Biochemist: A tryptophan lies among the strands of this binding site, with a tyrosine and two acidic residues nearby. The target is the von Hippel-Lindau disease tumor suppressor protein from Actinoplanes xinjiangensis, or possibly one domain of it.

Its sequence is: MVTVLSAQREKDLRSIETDKRTEIDFVNHRDESVVIYWLDYQGARERYLVLDSGDARQQPTFVGHPWVITTMGGHSLAVVLPADRPAQATIT

The starting design, an 85-residue minibinder, is: GRLPLFAILPSKKMSPEKLAKIAAEFIRDFHERTGIRRFAVRLKMKDGTYRTREVELSEGMEEEIRRFLEENPDLAYAHVMALPQ

How do they meet?

Structural biologist: All the structures and binding outcomes here are computed predictions, not experimental measurements. That tryptophan is the target's Trp38, and the binder's Ile8, Tyr77 and His79 gather around it. The binder's first helix lies along target Asp19, Arg21 and Pro60. Each candidate is an edited copy of the incumbent, the best design so far, and is compared with it.

Biochemist: What happens with R2K/M14S, both in loops?

Structural biologist: It is predicted to bind worse than the start. Binder Arg2 has no steady partner, while Met14 rests against target Asp19. Serine may be too short to replace methionine, but the candidate has no reliable placement to confirm that.

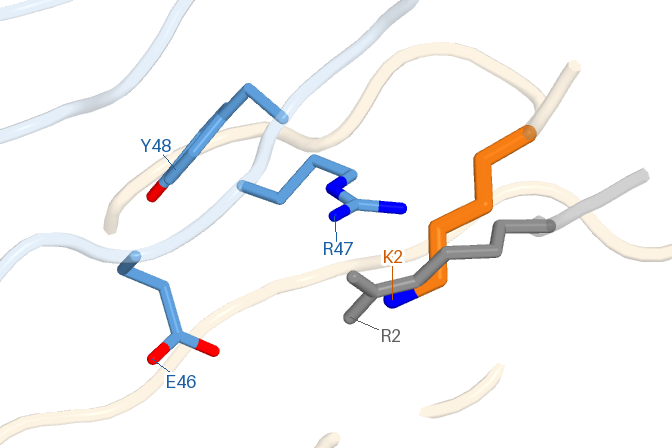
R2K, with the old side chain gray, the new one orange, and target Glu46, Arg47 and Tyr48 blue. Dashes in these pictures mark polar contacts in a single prediction; a bond that most other predictions lack is treated as absent in the text.

Biochemist: And I8P/K13H?

Structural biologist: This outperforms the start in silico and becomes the incumbent. In the binder's first strand, Pro8 keeps isoleucine's packing against target Trp38 and Tyr48 but gives up Phe62 and Trp67. Loop position 13 only grazes target Glu17 either way. Binder Asp29 gains a salt bridge to target Arg21, and binder His79 reaches target Tyr48. Proline's rigidity may help seat the binder, though the edits aren't tested separately.

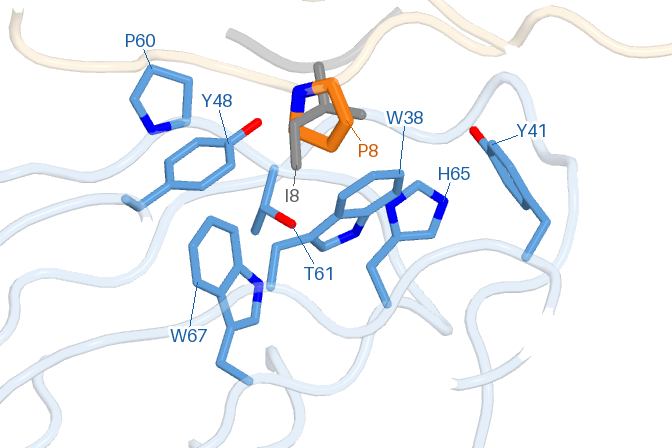
I8P among target residues including Trp38, Tyr48 and Trp67.

Biochemist: How about L3G/F6R/A76E?

Structural biologist: It is predicted to bind far better, and all three edits carry forward. In the first strand, binder Phe6 only skims the target. Arg6 forms a salt bridge with target Glu46, lies against Tyr48 and hydrogen-bonds to the Arg47 backbone, while its own backbone bonds to Gln59. A long, positive side chain plausibly suits an aromatic ring beside an acid.

Binder positions 3 and 76, previously unengaged, now hydrogen-bond to target Arg57 and Gln42 respectively, glycine using its backbone. Binder Arg2 also picks up target Val50 and Asp52, although binder Arg42 loses its bridge to target Glu46. No single edit can take the credit.

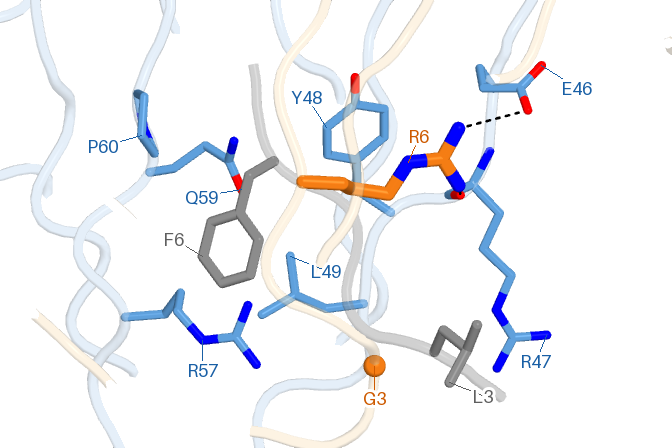
F6R and L3G, with target residues including Glu46, Tyr48 and Arg57.

Biochemist: What does S11R/F26H/R33Y do?

Structural biologist: It underperforms the incumbent by a wide margin in silico. The binder's loop gains a salt bridge from Arg11 to target Glu17. In its helix, however, His26 trades phenylalanine's packing on target Arg21, Pro60 and Phe62 for a hydrogen bond to Arg21, and Tyr33 gives up arginine's bridge to target Glu23. Those losses may outweigh the gain.

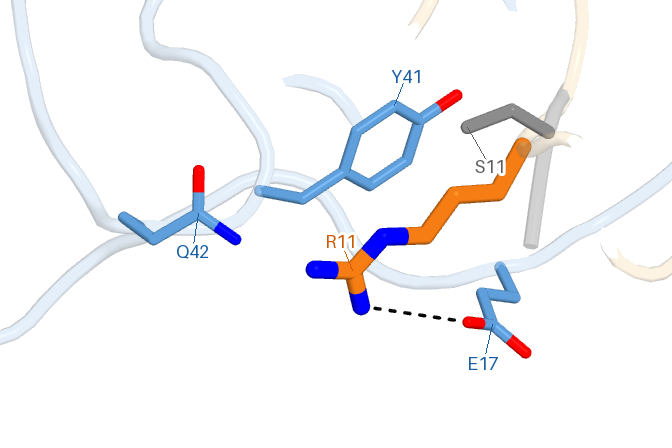
S11R beside target Glu17, Tyr41 and Gln42.

Biochemist: And K18R/Y77Q?

Structural biologist: Predicted binding is about the same, so the incumbent stays. Binder Arg18 preserves the helix's salt bridge to target Asp19. In the fourth strand, Gln77 retains target Trp38 and the hydrogen bond to Asp40, but loses Tyr41 and Glu46. Binder Tyr50 and Glu76 lose hydrogen bonds too. Perhaps the retained contacts matter most.

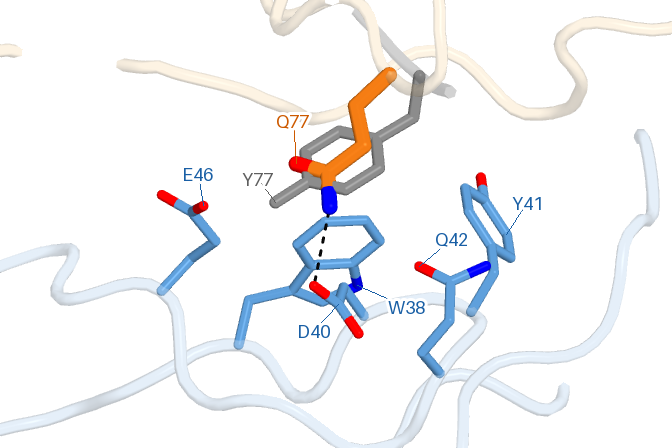
Y77Q with target residues including Trp38, Asp40 and Tyr41.

Biochemist: What about P8L/L9F/K44F?

Structural biologist: That candidate is predicted to bind far worse, and it cannot be placed with confidence. In the incumbent, Pro8 sits against target Trp38 and Tyr48, Leu9's backbone bonds to target Tyr41, and Lys44 brushes target Asp40. Extra bulk might disturb this region, but that is a guess.

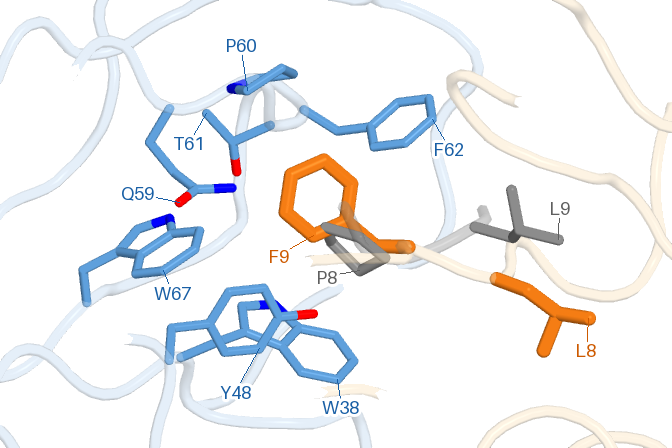
L9F and P8L near target Trp38, Tyr48 and Phe62.

Biochemist: How does K44R/Y77H fare?

Structural biologist: It outperforms the incumbent in silico and replaces it. On the binder's second strand, Arg44 makes a salt bridge to target Glu46 that lysine lacks. Binder His77 keeps tyrosine's packing on target Trp38, Asp40 and Tyr41 and its hydrogen bond to Asp40, and swaps a hydrogen bond to Glu46 for packing. Binder Tyr50 also settles against that glutamate, so the pair may work by enclosing it more fully.

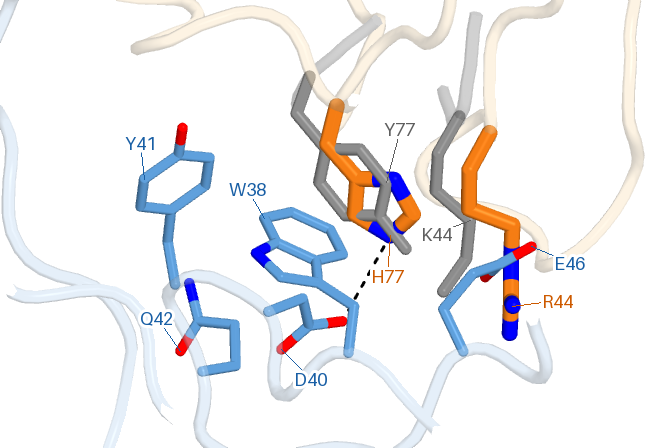
Y77H and K44R with target Trp38, Asp40 and Glu46.

Biochemist: And R2K/R6Y/H77F?

Structural biologist: Predicted binding is far worse. Binder Lys2 loses arginine's hold on target Val50 and Asp52. Tyr6 still meets target Tyr48 and Gln59, but not Glu46 or Arg47. Phe77 packs as histidine does, yet its ring has no polar atom to bond with target Asp40. Losing polar contacts at all three binder positions is a likely cause.

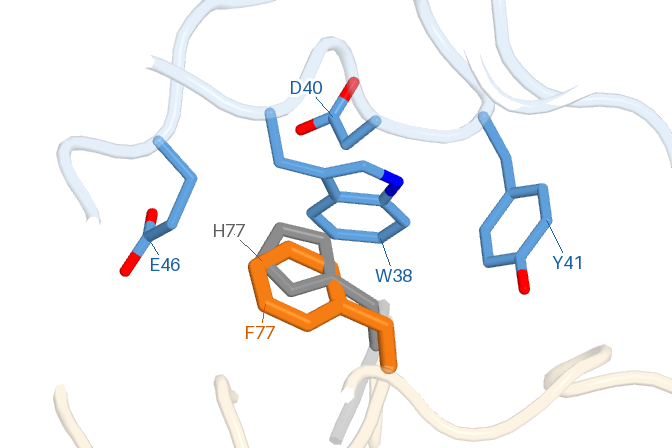
H77F beside target Trp38, Asp40, Tyr41 and Glu46.

Biochemist: What comes of R6Y/F26I?

Structural biologist: It underperforms in silico. Binder Tyr6 again forfeits target Glu46 and Arg47, while Ile26 only brushes target Arg21 and Phe62 and leaves Pro60. A branched side chain probably covers that patch less well than a ring. New packing by binder Leu5, Ala7 and Met14 apparently doesn't compensate.

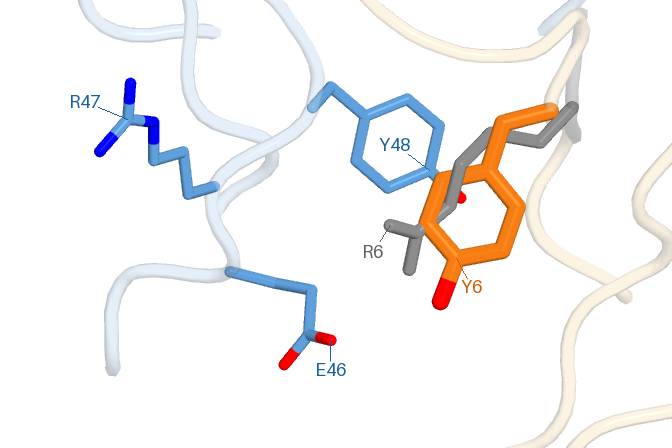
R6Y beside target Glu46, Arg47 and Tyr48.

Biochemist: And R6K/K18E/F26I?

Structural biologist: This is predicted to bind far worse. Binder Lys6 keeps arginine's charge and most of its contacts, yet misses the bridge to target Glu46. Glu18 loses the bridge to target Asp19, as expected of like charges, and Ile26 again makes little contact. Their separate costs are unresolved.

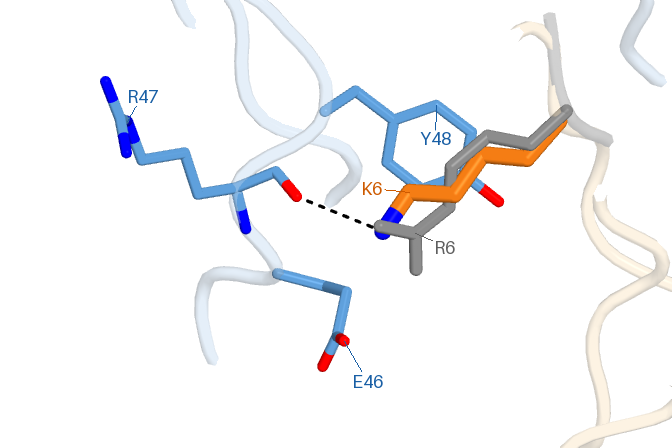
R6K with target Glu46, Arg47 and Tyr48.

Biochemist: What about P4L/F26Y?

Structural biologist: In silico, it underperforms heavily. Binder Tyr26 keeps the same packing partners as phenylalanine, while Leu4 loses the loop's backbone hydrogen bond to target Arg57. Proline may shape that loop, or tyrosine's hydroxyl may fit poorly. The contacts alone don't explain so large a drop.

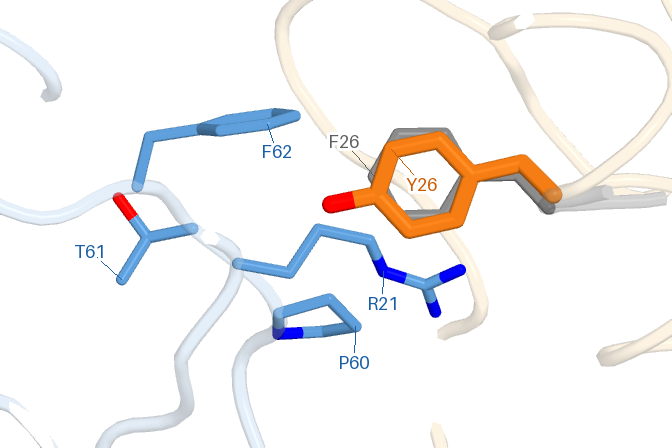
F26Y with target Arg21, Pro60, Thr61 and Phe62.

Biochemist: How does R2K/G3S compare?

Structural biologist: It comes out roughly level in silico and isn't kept. Binder Lys2 lets go of target Val50 and Asp52, and binder Pro4 loses its bond to target Arg57. But Ser3 keeps glycine's backbone bond, packs against target Leu49 and hydrogen-bonds to the Val50 backbone, which may offset those losses.

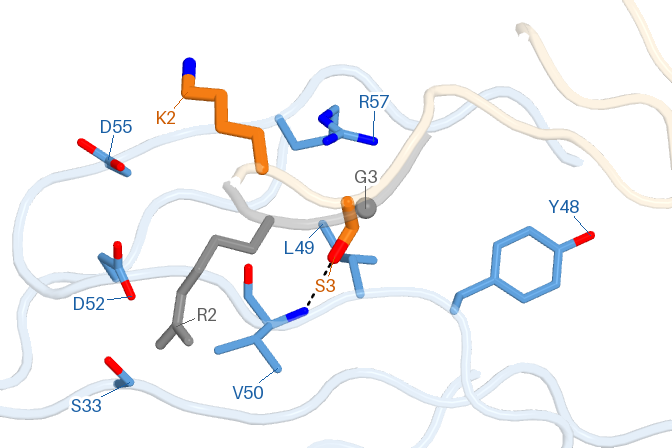
G3S and R2K near target Leu49, Val50, Asp52 and Arg57.

Biochemist: And P4V/R6Y/F26I?

Structural biologist: It is predicted to bind far worse. Binder Tyr6 and Ile26 shed the same contacts as before, and Val4 loses the backbone bond to target Arg57. Since R6Y/F26I alone falls less far, P4V appears to add a cost, perhaps because proline holds the loop in a useful shape.

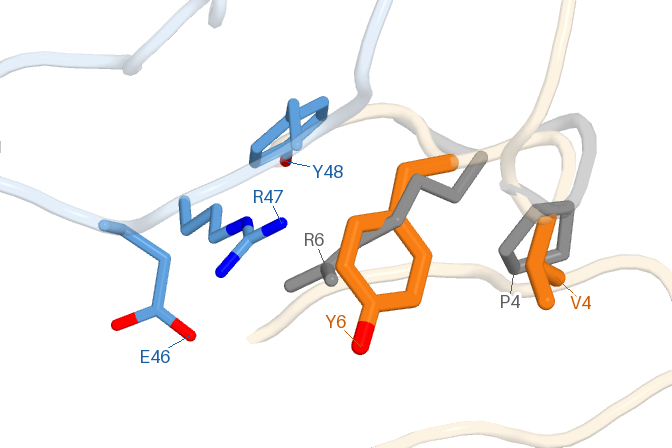
R6Y and P4V with target Glu46, Arg47 and Tyr48.

Biochemist: What does L5P/H77S give?

Structural biologist: It greatly underperforms in silico, with no dependable bound arrangement. Binder Leu5 only skims target Arg57, Gln58 and Pro60, but proline could distort its loop. Serine is probably too small to reproduce binder His77's packing around target Trp38. Either edit could be responsible.

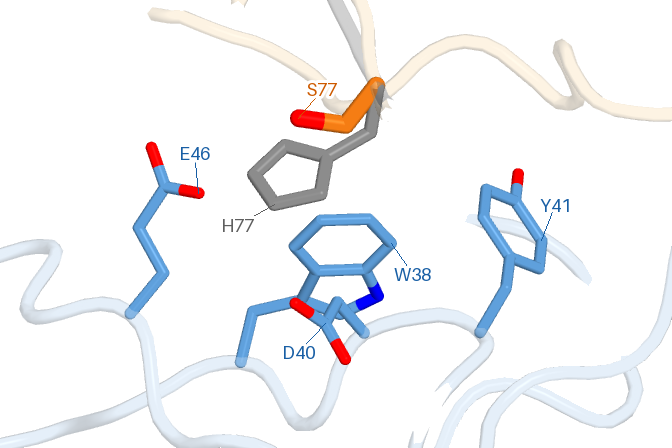
H77S near target Trp38, Asp40, Tyr41 and Glu46.

Biochemist: How about L5E/A7P?

Structural biologist: Binding is predicted to be far worse, and the placement is again uncertain. Binder Leu5 and Ala7 both touch lightly around target Pro60, so their contacts explain little. Glutamate adds a charge and proline removes a backbone hydrogen-bond donor from the first strand, either of which might unsettle this segment.

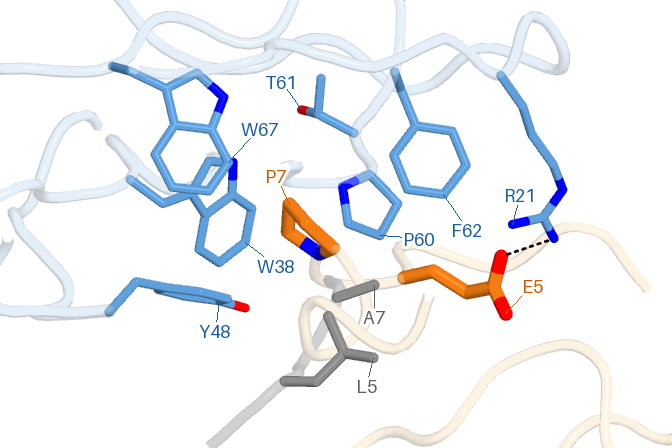
A7P and L5E near target Trp38, Tyr48 and Pro60.

Biochemist: And G3I/L9F/E76L?

Structural biologist: This one underperforms sharply in silico. Binder Ile3 and Phe9 keep their backbone bonds to target Arg57 and Tyr41 respectively, and Leu76 loses only glancing contacts. However, binder Arg2 comes away from target Val50 and Asp52. A bulky neighbour may displace it without supplying serine's substitute contacts.

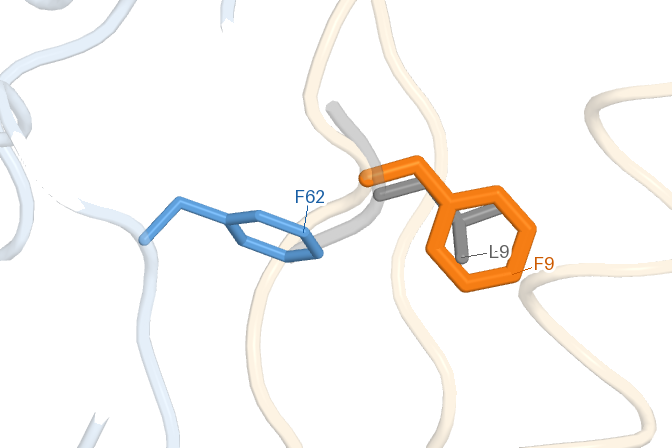
L9F with target Phe62.

Biochemist: What happens with L5Q/P10Y?

Structural biologist: It is predicted to bind far worse, with no trustworthy pose. In the incumbent, Pro10 rests on target Phe62, and tyrosine might crowd that spot or loosen the loop. Every candidate replacing binder Leu5 loses its confident placement, though always alongside another edit.

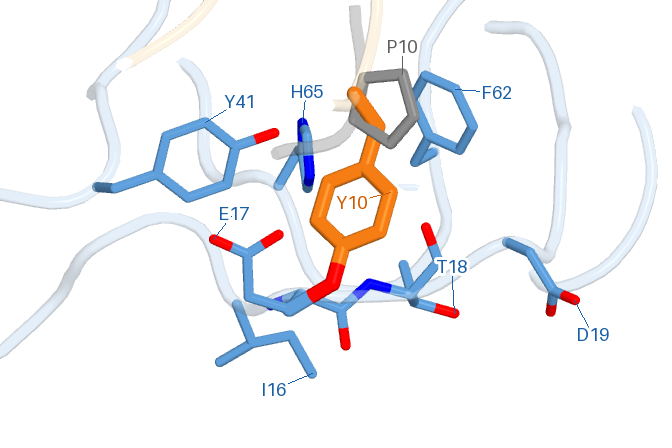
P10Y among target residues including Thr18, Tyr41 and Phe62.

Biochemist: Which design comes out best overall?

Structural biologist: The one carrying L3G/F6R/I8P/K13H/K44R/A76E/Y77H. It is predicted to bind far better than the start, with a confidently modelled interface.

Its sequence is: GRGPLRAPLPSKHMSPEKLAKIAAEFIRDFHERTGIRRFAVRLRMKDGTYRTREVELSEGMEEEIRRFLEENPDLEHAHVMALPQ

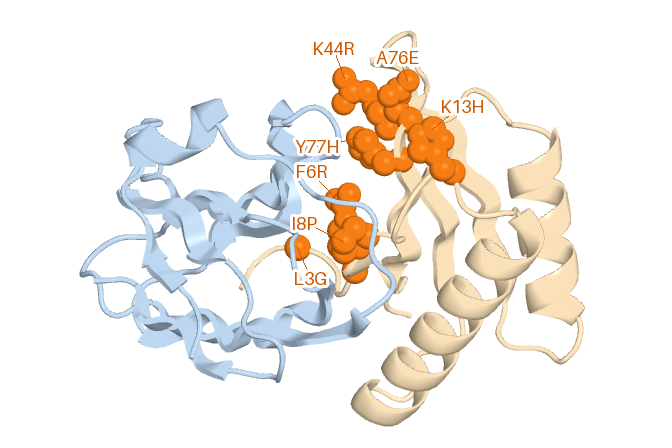
The final complex, with the target pale blue, the binder pale orange, and side chains that differ from the start as orange spheres.

Biochemist: So what does this target want from a binder?

Structural biologist: The predictions favor arginines at binder positions 6 and 44 to pair with target Glu46. Around target Trp38, they favor compact Pro8, His79, and a side chain at 77 that both packs and hydrogen-bonds to target Asp40. Along the binder's helix, they favor phenylalanine at 26 against target Arg21, Pro60 and Phe62, flanked by complementary charges: positive at 18 for target Asp19, negative at 29 for target Arg21, and positive at 33 for target Glu23. In the binder's opening loop, a small residue at 3 and proline at 4 suit contacts along target Val50 and Arg57.

They disfavor replacing binder Arg6 or Phe26, reversing the charge at 18, and disturbing Pro4, Leu5, Ala7, Pro8 or Pro10. Because the edits come in groups, these preferences are firmer for the combinations than for any single residue.